# Side-chain swaps in a minibinder for DnaC

The target is DNA replication protein DnaC from an uncultured Blautia species, possibly a single domain of it: MVYDTAGHIFAQFEQQKFTREEEADDHVERVLNCDLLILDDLGSEMTTSFVQSALYQIVNTRQMERRSTIISTNLTPGELARRYTPQIASRIEGEYTLLPFAGEDIRKLKKERARGN

The starting design is a 94-residue minibinder: QISKEEILKILKELFKIVLKKANPSPPEDKPLSEEEIEKYEEKFEDFLYPILSNIKNPEEIAKAIAEEMKEFFKKNDFKIPPSKRFYVYLFPNQ

This is the structural model for those sequences.
Amino acid sequence: MVYDTAGHIFAQFEQQKFTREEEADDHVERVLNCDLLILDDLGSEMTTSFVQSALYQIVNTRQMERRSTIISTNLTPGELARRYTPQIASRIEGEYTLLPFAGEDIRKLKKERARGN
Amino acid sequence: QISKEEILKILKELFKIVLKKANPSPPEDKPLSEEEIEKYEEKFEDFLYPILSNIKNPEEIAKAIAEEMKEFFKKNDFKIPPSKRFYVYLFPNQ
């Protein structure tokens, strides 16, 4: 199992490509090949074409190898598609189960309580 | 073809992520300690294990567990404020 933030993962992928450091190579290998990857806080980093390419590689490699993956994000599905490309969003939407977590609207709850009382 | 043990492992890690992002019901903004997280993970595992024995479709398991997780949070005074919104994408296949 590997847990890391999206920003750290993308930084390690960049480091592997441009500096060829052994620690970056090991981290990239674990991200691509671990039995369970948790990619946390996708969208909190600065998005570049390199980040888009790295995300696409991670998603495609892990899906082809059928390796379990959890991606968390505060981006809506529409924002994900605009930020990382329609191809990445389509791949995730086609293969992943989306689990939305949102709190109830406090103003809506106050109206319902006023009527019920 | 994913085993119930593998699903349970994935859901425990999913629960940990969601718990870290959820604000506890008290007005304090302190993140939960590792001990508190582990305590709630154990409660969730005990809550979740009987439900898994009754579900046959992995995709239905993921959706049902997301709903049960929301109910678990309500019962334990965890609230996700309207201004806090996040999404989790789960690929459970092996």

The site centres on two target strands, Ser68 to Thr73 and Thr97 to Phe101. The binder's strand, Phe86 to Phe91, hydrogen-bonds to both backbones, while its first and third helices rest against nearby side chains.

All structures and binding outcomes here come from computation, not measurement. Each variant makes swaps in the binder and is compared with the current lead, initially the starting design.

## Pro82His, Arg85Gln, Phe86Trp and Leu90Met

Would this variant bind less well than the current lead?

Prediction: Yes, less well, so the lead stays.

In the binder's loop, His82 gives up proline's packing on target Glu104, and Gln85 only grazes target Ala102 and its surroundings. On the strand, Trp86 keeps its contacts, but Met90 loses target Ile70. Looser packing may explain the decline.

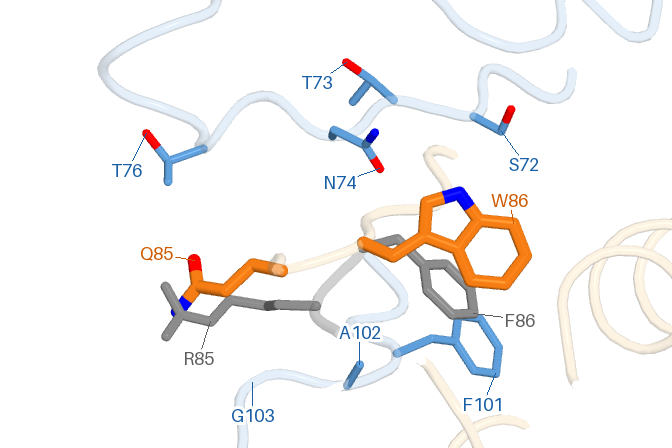
Phe86Trp and Arg85Gln near target Thr73, Phe101 and Ala102, with old side chains gray, new ones orange and target residues blue. Dashes in these pictures mark polar contacts in a single prediction; the description keeps to bonds found in a majority of the models.

## Glu13Gln and Asn93Pro

Only variants that improve binding fit the budget. Does this one qualify?

Prediction: It qualifies; binding goes up, and it becomes the lead.

On the first helix, Gln13 packs against target Met1, Leu36 and Ile38 as glutamate did, and a neutral side chain plausibly suits these nonpolar neighbours better. Pro93 loses a hydrogen bond to target Ser68 but may stiffen the binder's tail. Either swap could be responsible.

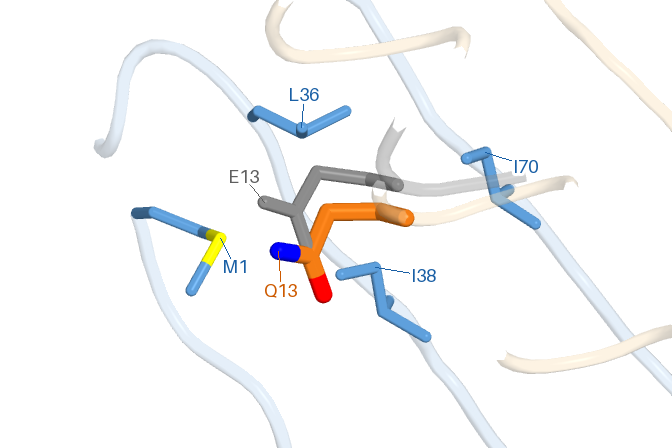
Glu13Gln beside target Met1, Leu36 and Ile38.

## Lys9Arg, Phe86Ile, Phe91Tyr and Gln94Asn

Which direction does binding move with these swaps?

Prediction: Downward, so they are dropped.

Arg9, on the first helix, gains a salt bridge to target Asp35. Ile86 and Tyr91 on the strand, and Asn94 at the tail, keep their predecessors' partners. The contacts do not explain the decline.

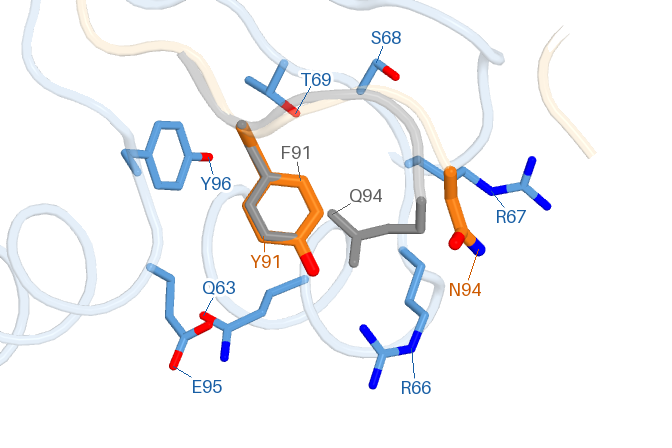
Phe91Tyr and Gln94Asn near target Gln63, Arg66 and Tyr96.

## Glu67Asn and Phe73Tyr

Is there any binding benefit from this pair?

Prediction: None. It is a large liability, and the lead stays.

Both positions lie on the third helix. In the lead, Glu67 has no lasting target contact, while Phe73 rests against target Phe101. An added hydroxyl might fit poorly there, but the variant cannot be placed reliably on the target, so this is conjecture.

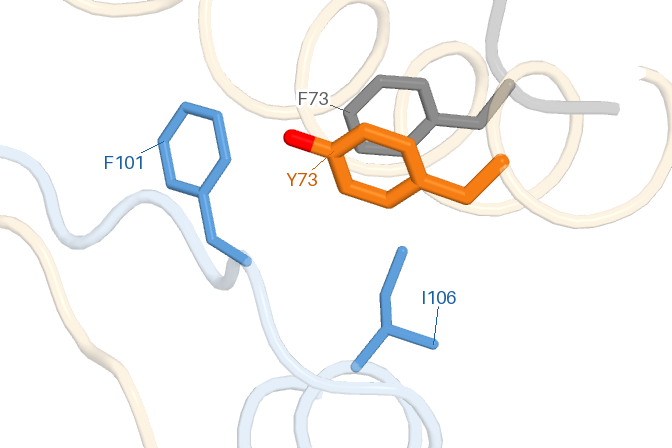
Phe73Tyr with target Phe101 and Ile106.

## Val18Met, Lys21Thr, Val88Trp and Phe91Gln

If we introduce these swaps, should we expect the binder to improve?

Prediction: No, expect a steep decline. The lead is unchanged.

No dependable binding arrangement emerges. In the lead, Val18 and Val88 pack on target Phe101, Lys21 forms salt bridges with target Asp40 and Asp41, and Phe91 lies against target Tyr96 and its neighbours. Crowding near Phe101 or lost charge pairing could matter, but no swap is isolated.

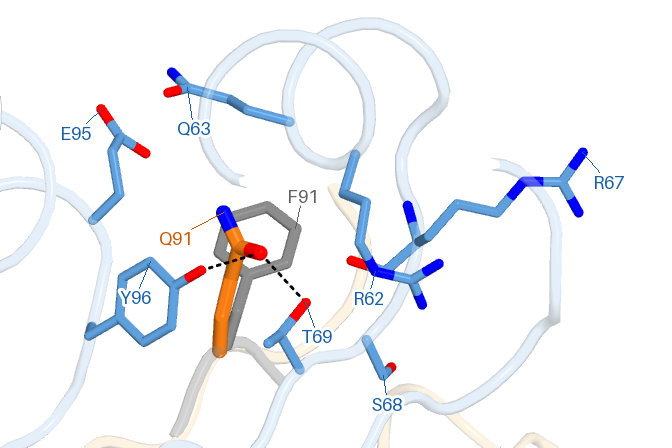
Phe91Gln near target Gln63, Ser68 and Tyr96.

## Ala62Pro, Lys70Asn, Phe86Trp and Tyr87Met

Would these swaps leave binding weaker than the current lead's?

Prediction: Yes, weaker, so they are set aside.

On the strand, Met87 keeps its backbone bond to target Thr73 but loses the ring's packing on target Leu75 and Pro77. Trp86 holds its contacts. In the third helix, Asn70 makes only glancing contact, and Pro62 loosens from target Thr97. Proline, lacking a backbone NH, may also strain that helix.

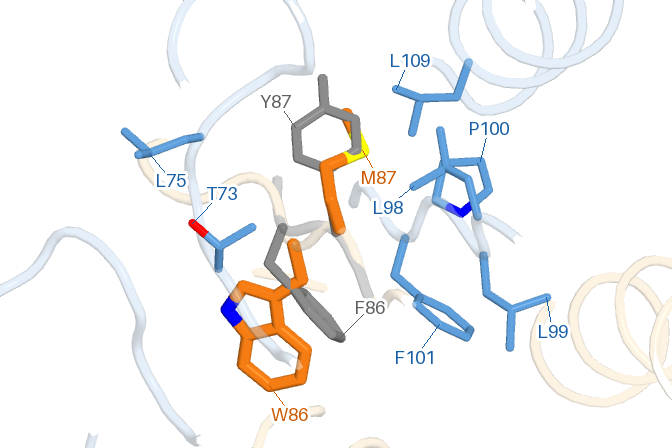
Tyr87Met and Phe86Trp near target Leu75, Leu98 and Phe101.

## Leu14Met, Phe73Ala, Tyr89Glu and Leu90Val

Does this variant earn a place in a budget reserved for better binders?

Prediction: It doesn't; binding drops sharply, and the lead stays.

The binder shifts on the target. Tyr89 lay among target Leu80, Ile92, Tyr96 and Leu98, whereas Glu89 keeps only Tyr96 and approaches the like-charged target Glu95. Its backbone bond moves from target Ile71 to Thr69, and Val90 loses the bond to target Thr97, suggesting that the strand has slipped. In the helices, Met14 gains target Phe101 while Ala73 loses it.

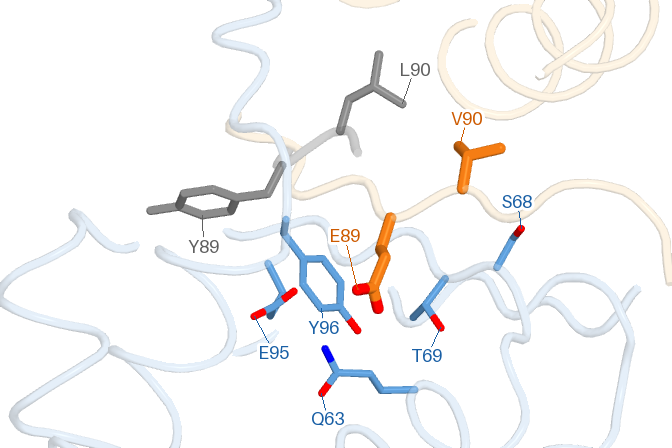
Tyr89Glu and Leu90Val, superimposed near target Thr69, Glu95 and Tyr96.

## Ile65Pro, Tyr87Phe, Leu90Tyr and Gln94Glu

Which way does binding go with this set?

Prediction: Far downward, so the lead remains.

The variant's position on the target is uncertain. Pro65 may disrupt the third helix, where isoleucine brushed target Leu99. On the strand, Phe87 removes a hydroxyl and Tyr90 adds bulk, while Glu94 adds charge where glutamine touched target Arg66. Their separate effects are unknown.

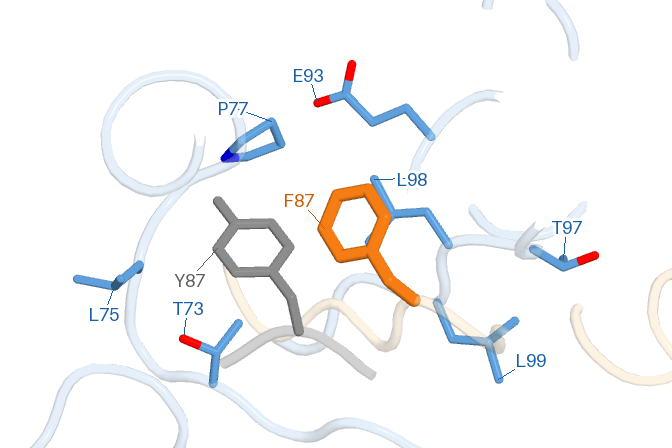
Tyr87Phe, superimposed near target Leu75, Pro77 and Leu98.

## Ile17Met, Tyr87Gln, Tyr89Lys and Pro92Thr

Does binding benefit from these swaps?

Prediction: No, they are a major liability and are dropped.

Gln87 loses packing on target Leu75, Thr76, Pro77 and Pro100. Lys89 gains a salt bridge to target Glu93 but loses target Thr73 and Leu80. Met17 reaches more of the target from the first helix, and Thr92, like proline, only skims target Ser68. The gains seem too small to replace the strand's aromatic rings.

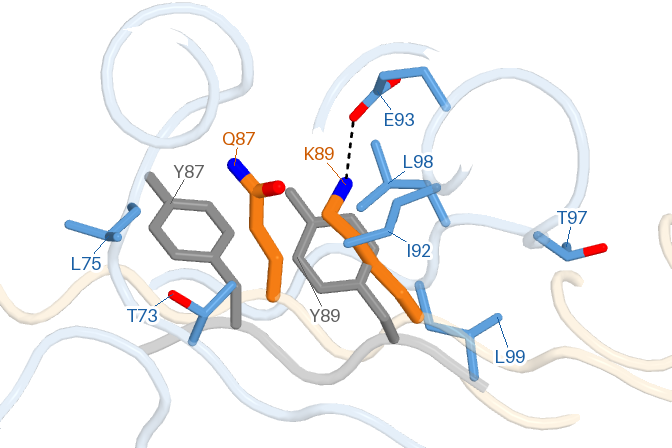
Tyr89Lys and Tyr87Gln near target Leu75, Glu93 and Leu98.

## Val88Glu and Leu90Glu

Should we expect improvement from this pair?

Prediction: No, expect a severe decline. The lead stays.

The variant finds no reliable placement. In the lead, these strand residues bond to the backbone of target Leu99 and Thr97, and Val88 packs on target Phe101. Burying carboxylates in such nonpolar surroundings probably costs too much lost hydration.

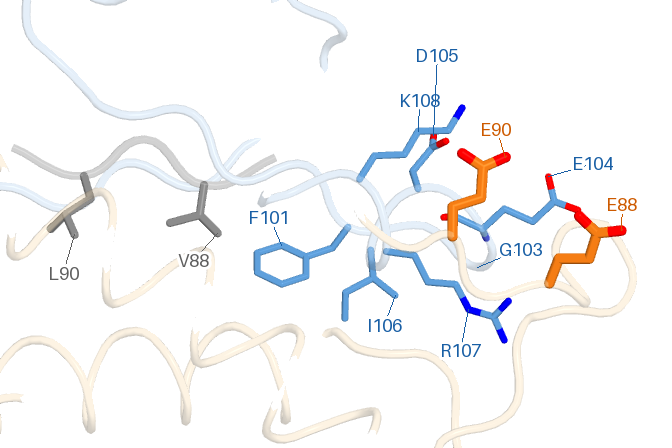
Val88Glu and Leu90Glu, superimposed with target Phe101 and Gly103 to Lys108.

## Leu14Ile, Lys63Arg, Ile80Phe and Phe91Gln

Would this variant bind less well than the current lead?

Prediction: No, it would bind better, and it takes over as lead.

At the strand's end, Gln91 sheds most of the ring's packing but keeps target Tyr96 and the backbone bond to target Thr69, adding a hydrogen bond to target Ser68. An amide may suit this polar edge, although the same swap appeared in an earlier, much poorer variant. Ile14 keeps target Ile70 but loses target Leu99. Phe80 gives up isoleucine's loop contacts, and position 63 stays clear of the target. No swap can take sole credit.

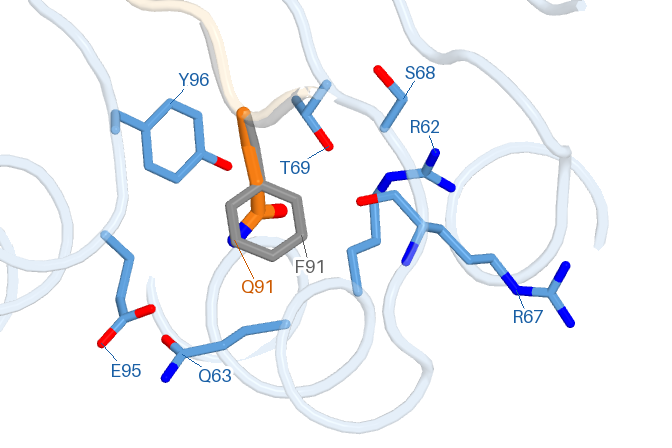
Phe91Gln beside target Ser68, Thr69 and Tyr96.

## Ala66Trp and Tyr89Trp

With a budget for improvements only, does this pair qualify?

Prediction: It doesn't; binding is about flat, so the lead stays.

On the third helix, Trp66 reaches target Glu104 and Ile106, where alanine had no stable contact. On the strand, Trp89 trades target Thr73 and Leu80 for Pro77 and Glu93, keeping Ile92, Tyr96 and Leu98. The new contacts bring no evident net gain.

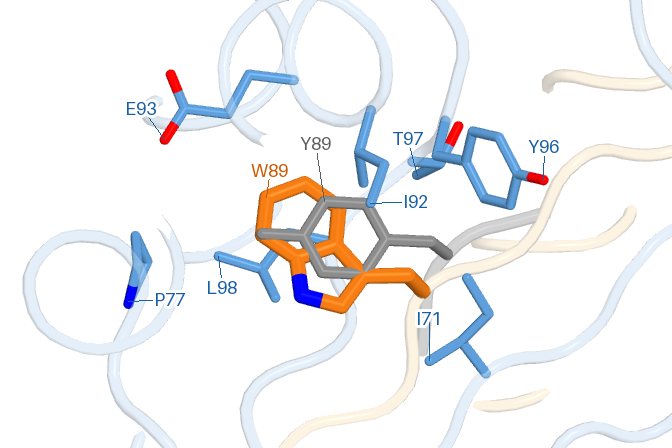
Tyr89Trp among target Pro77, Ile92, Tyr96 and Leu98.

## Lys43Asp and Ala66Trp

In which direction do these swaps move binding?

Prediction: Upward, making this the new lead.

This time Trp66 packs on target Phe101 and Ala102, plausibly covering nonpolar surface that alanine could not reach. Position 43, on the second helix, has no persistent target contact before or after, though its charge reversal could act indirectly. The gain belongs to the pair.

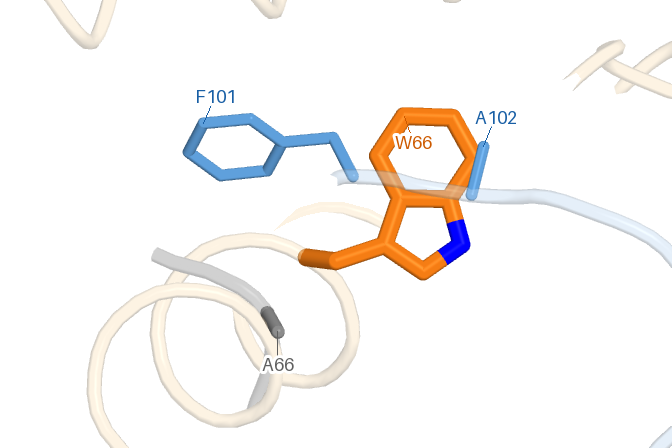
Ala66Trp, superimposed beside target Phe101 and Ala102.

## Phe86Val and Gln94Asp

Is there any binding benefit here?

Prediction: None. The pair is a liability and is dropped.

At the tail, Asp94 adds a salt bridge to target Arg66. Val86 keeps both the backbone bond and the packing with target Phe101. Valine may cover less surface than phenylalanine, but the contacts give no clear explanation.

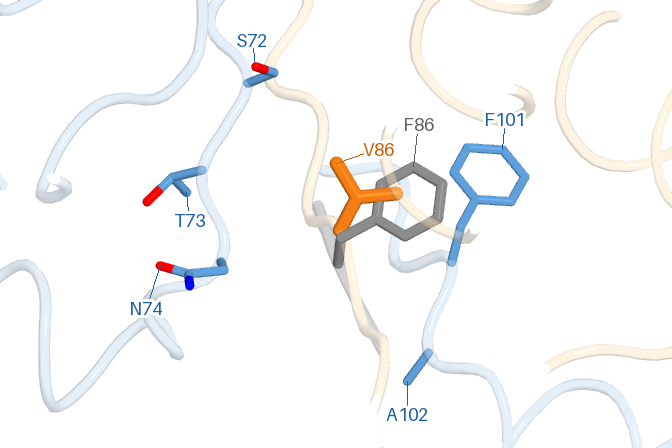
Phe86Val near target Thr73, Phe101 and Ala102.

## Lys9Gln, Pro58Val, Arg85Gln and Tyr89Trp

If we introduce this set, should the binder improve?

Prediction: Yes, improvement is expected, and it becomes the lead.

Trp89 again trades target Thr73 and Leu80 for Pro77 and Glu93, and binder Trp66 now also reaches target Pro100. Val58, on the third helix, keeps target Thr97, and Gln85 keeps target Ala102. Gln9 loses the salt bridge to target Asp35 and loosens from target Met1 and Leu36. Tryptophan packing may contribute, but Tyr89Trp also appeared in a flat variant, so credit is uncertain.

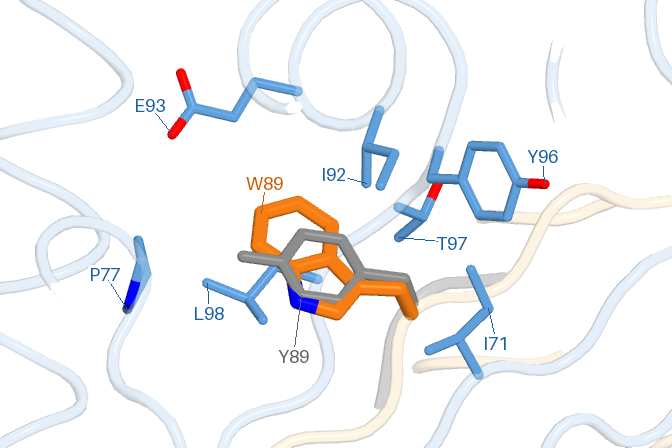
Tyr89Trp beside target Pro77, Glu93 and Leu98.

## Ile14Leu, Phe80Tyr, Val88Ser and Gln94Ala

Would this variant bind more weakly than the current lead?

Prediction: Yes, far more weakly, so the lead stays.

No trustworthy complex emerges. In the lead, Ile14 touches target Ile70, Phe80 now touches target Phe101, and Gln94 touches target Arg66. Val88 packs on target Leu99 and Phe101, where small, polar serine probably fits poorly, though the other swaps may contribute.

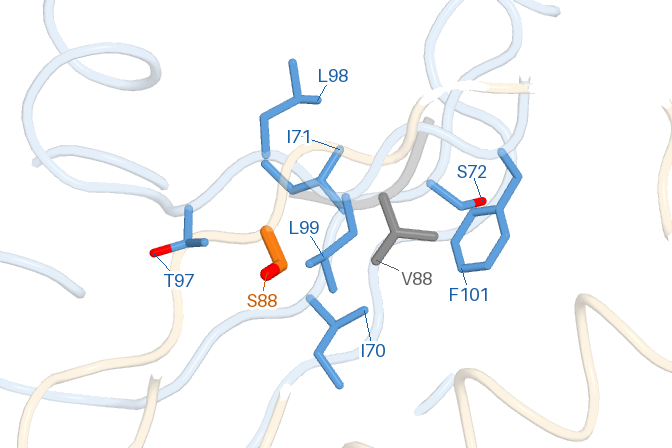
Val88Ser, superimposed near target Ile70, Leu99 and Phe101.

## The best design and what the target wants

The best design, predicted to bind far better than the start and with a confidently modelled interface, is: QISKEEILQILKQIFKIVLKKANPSPPEDKPLSEEEIEKYEEDFEDFLYPILSNIKNVEEIARAIWEEMKEFFKKNDFKFPPSKQFYVWLQPPQ

It carries Lys9Gln, Glu13Gln, Leu14Ile, Lys43Asp, Pro58Val, Lys63Arg, Ala66Trp, Ile80Phe, Arg85Gln, Tyr89Trp, Phe91Gln and Asn93Pro.

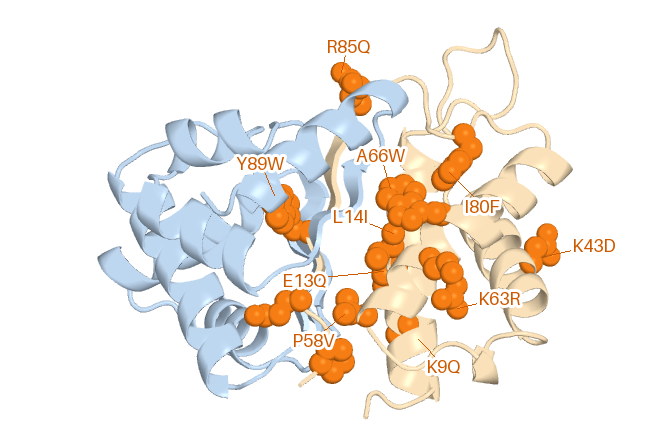
The whole final complex, with the target pale blue, the binder pale orange and side chains that differ from the start as orange spheres.

Because swaps came in groups, advice on single positions is inference. The predictions favor a binder strand at positions 86 to 91 that stays bonded to both target strands. They favor Tyr87 against target Leu75, Pro77 and Pro100, and tyrosine or tryptophan at 89 against target Ile92, Tyr96 and Leu98. Every variant replacing Phe86, Val88 or Leu90 fares worse, with bulky, acidic and small polar residues at 88 all accompanying large declines.

Around target Phe101, the predictions favor nonpolar cover from binder Val18, Ile65, Trp66, Phe80 and Pro82. At the edges, neutral glutamine serves at binder positions 13 and 91.

They disfavor charge at binder positions 88 to 90, losing the rings at 87 and 89, and new prolines in the third helix. New salt bridges at 9, 89 and 94 all occur in poorer variants, so the predictions favor preserving strand pairing and nonpolar packing over adding charge pairs.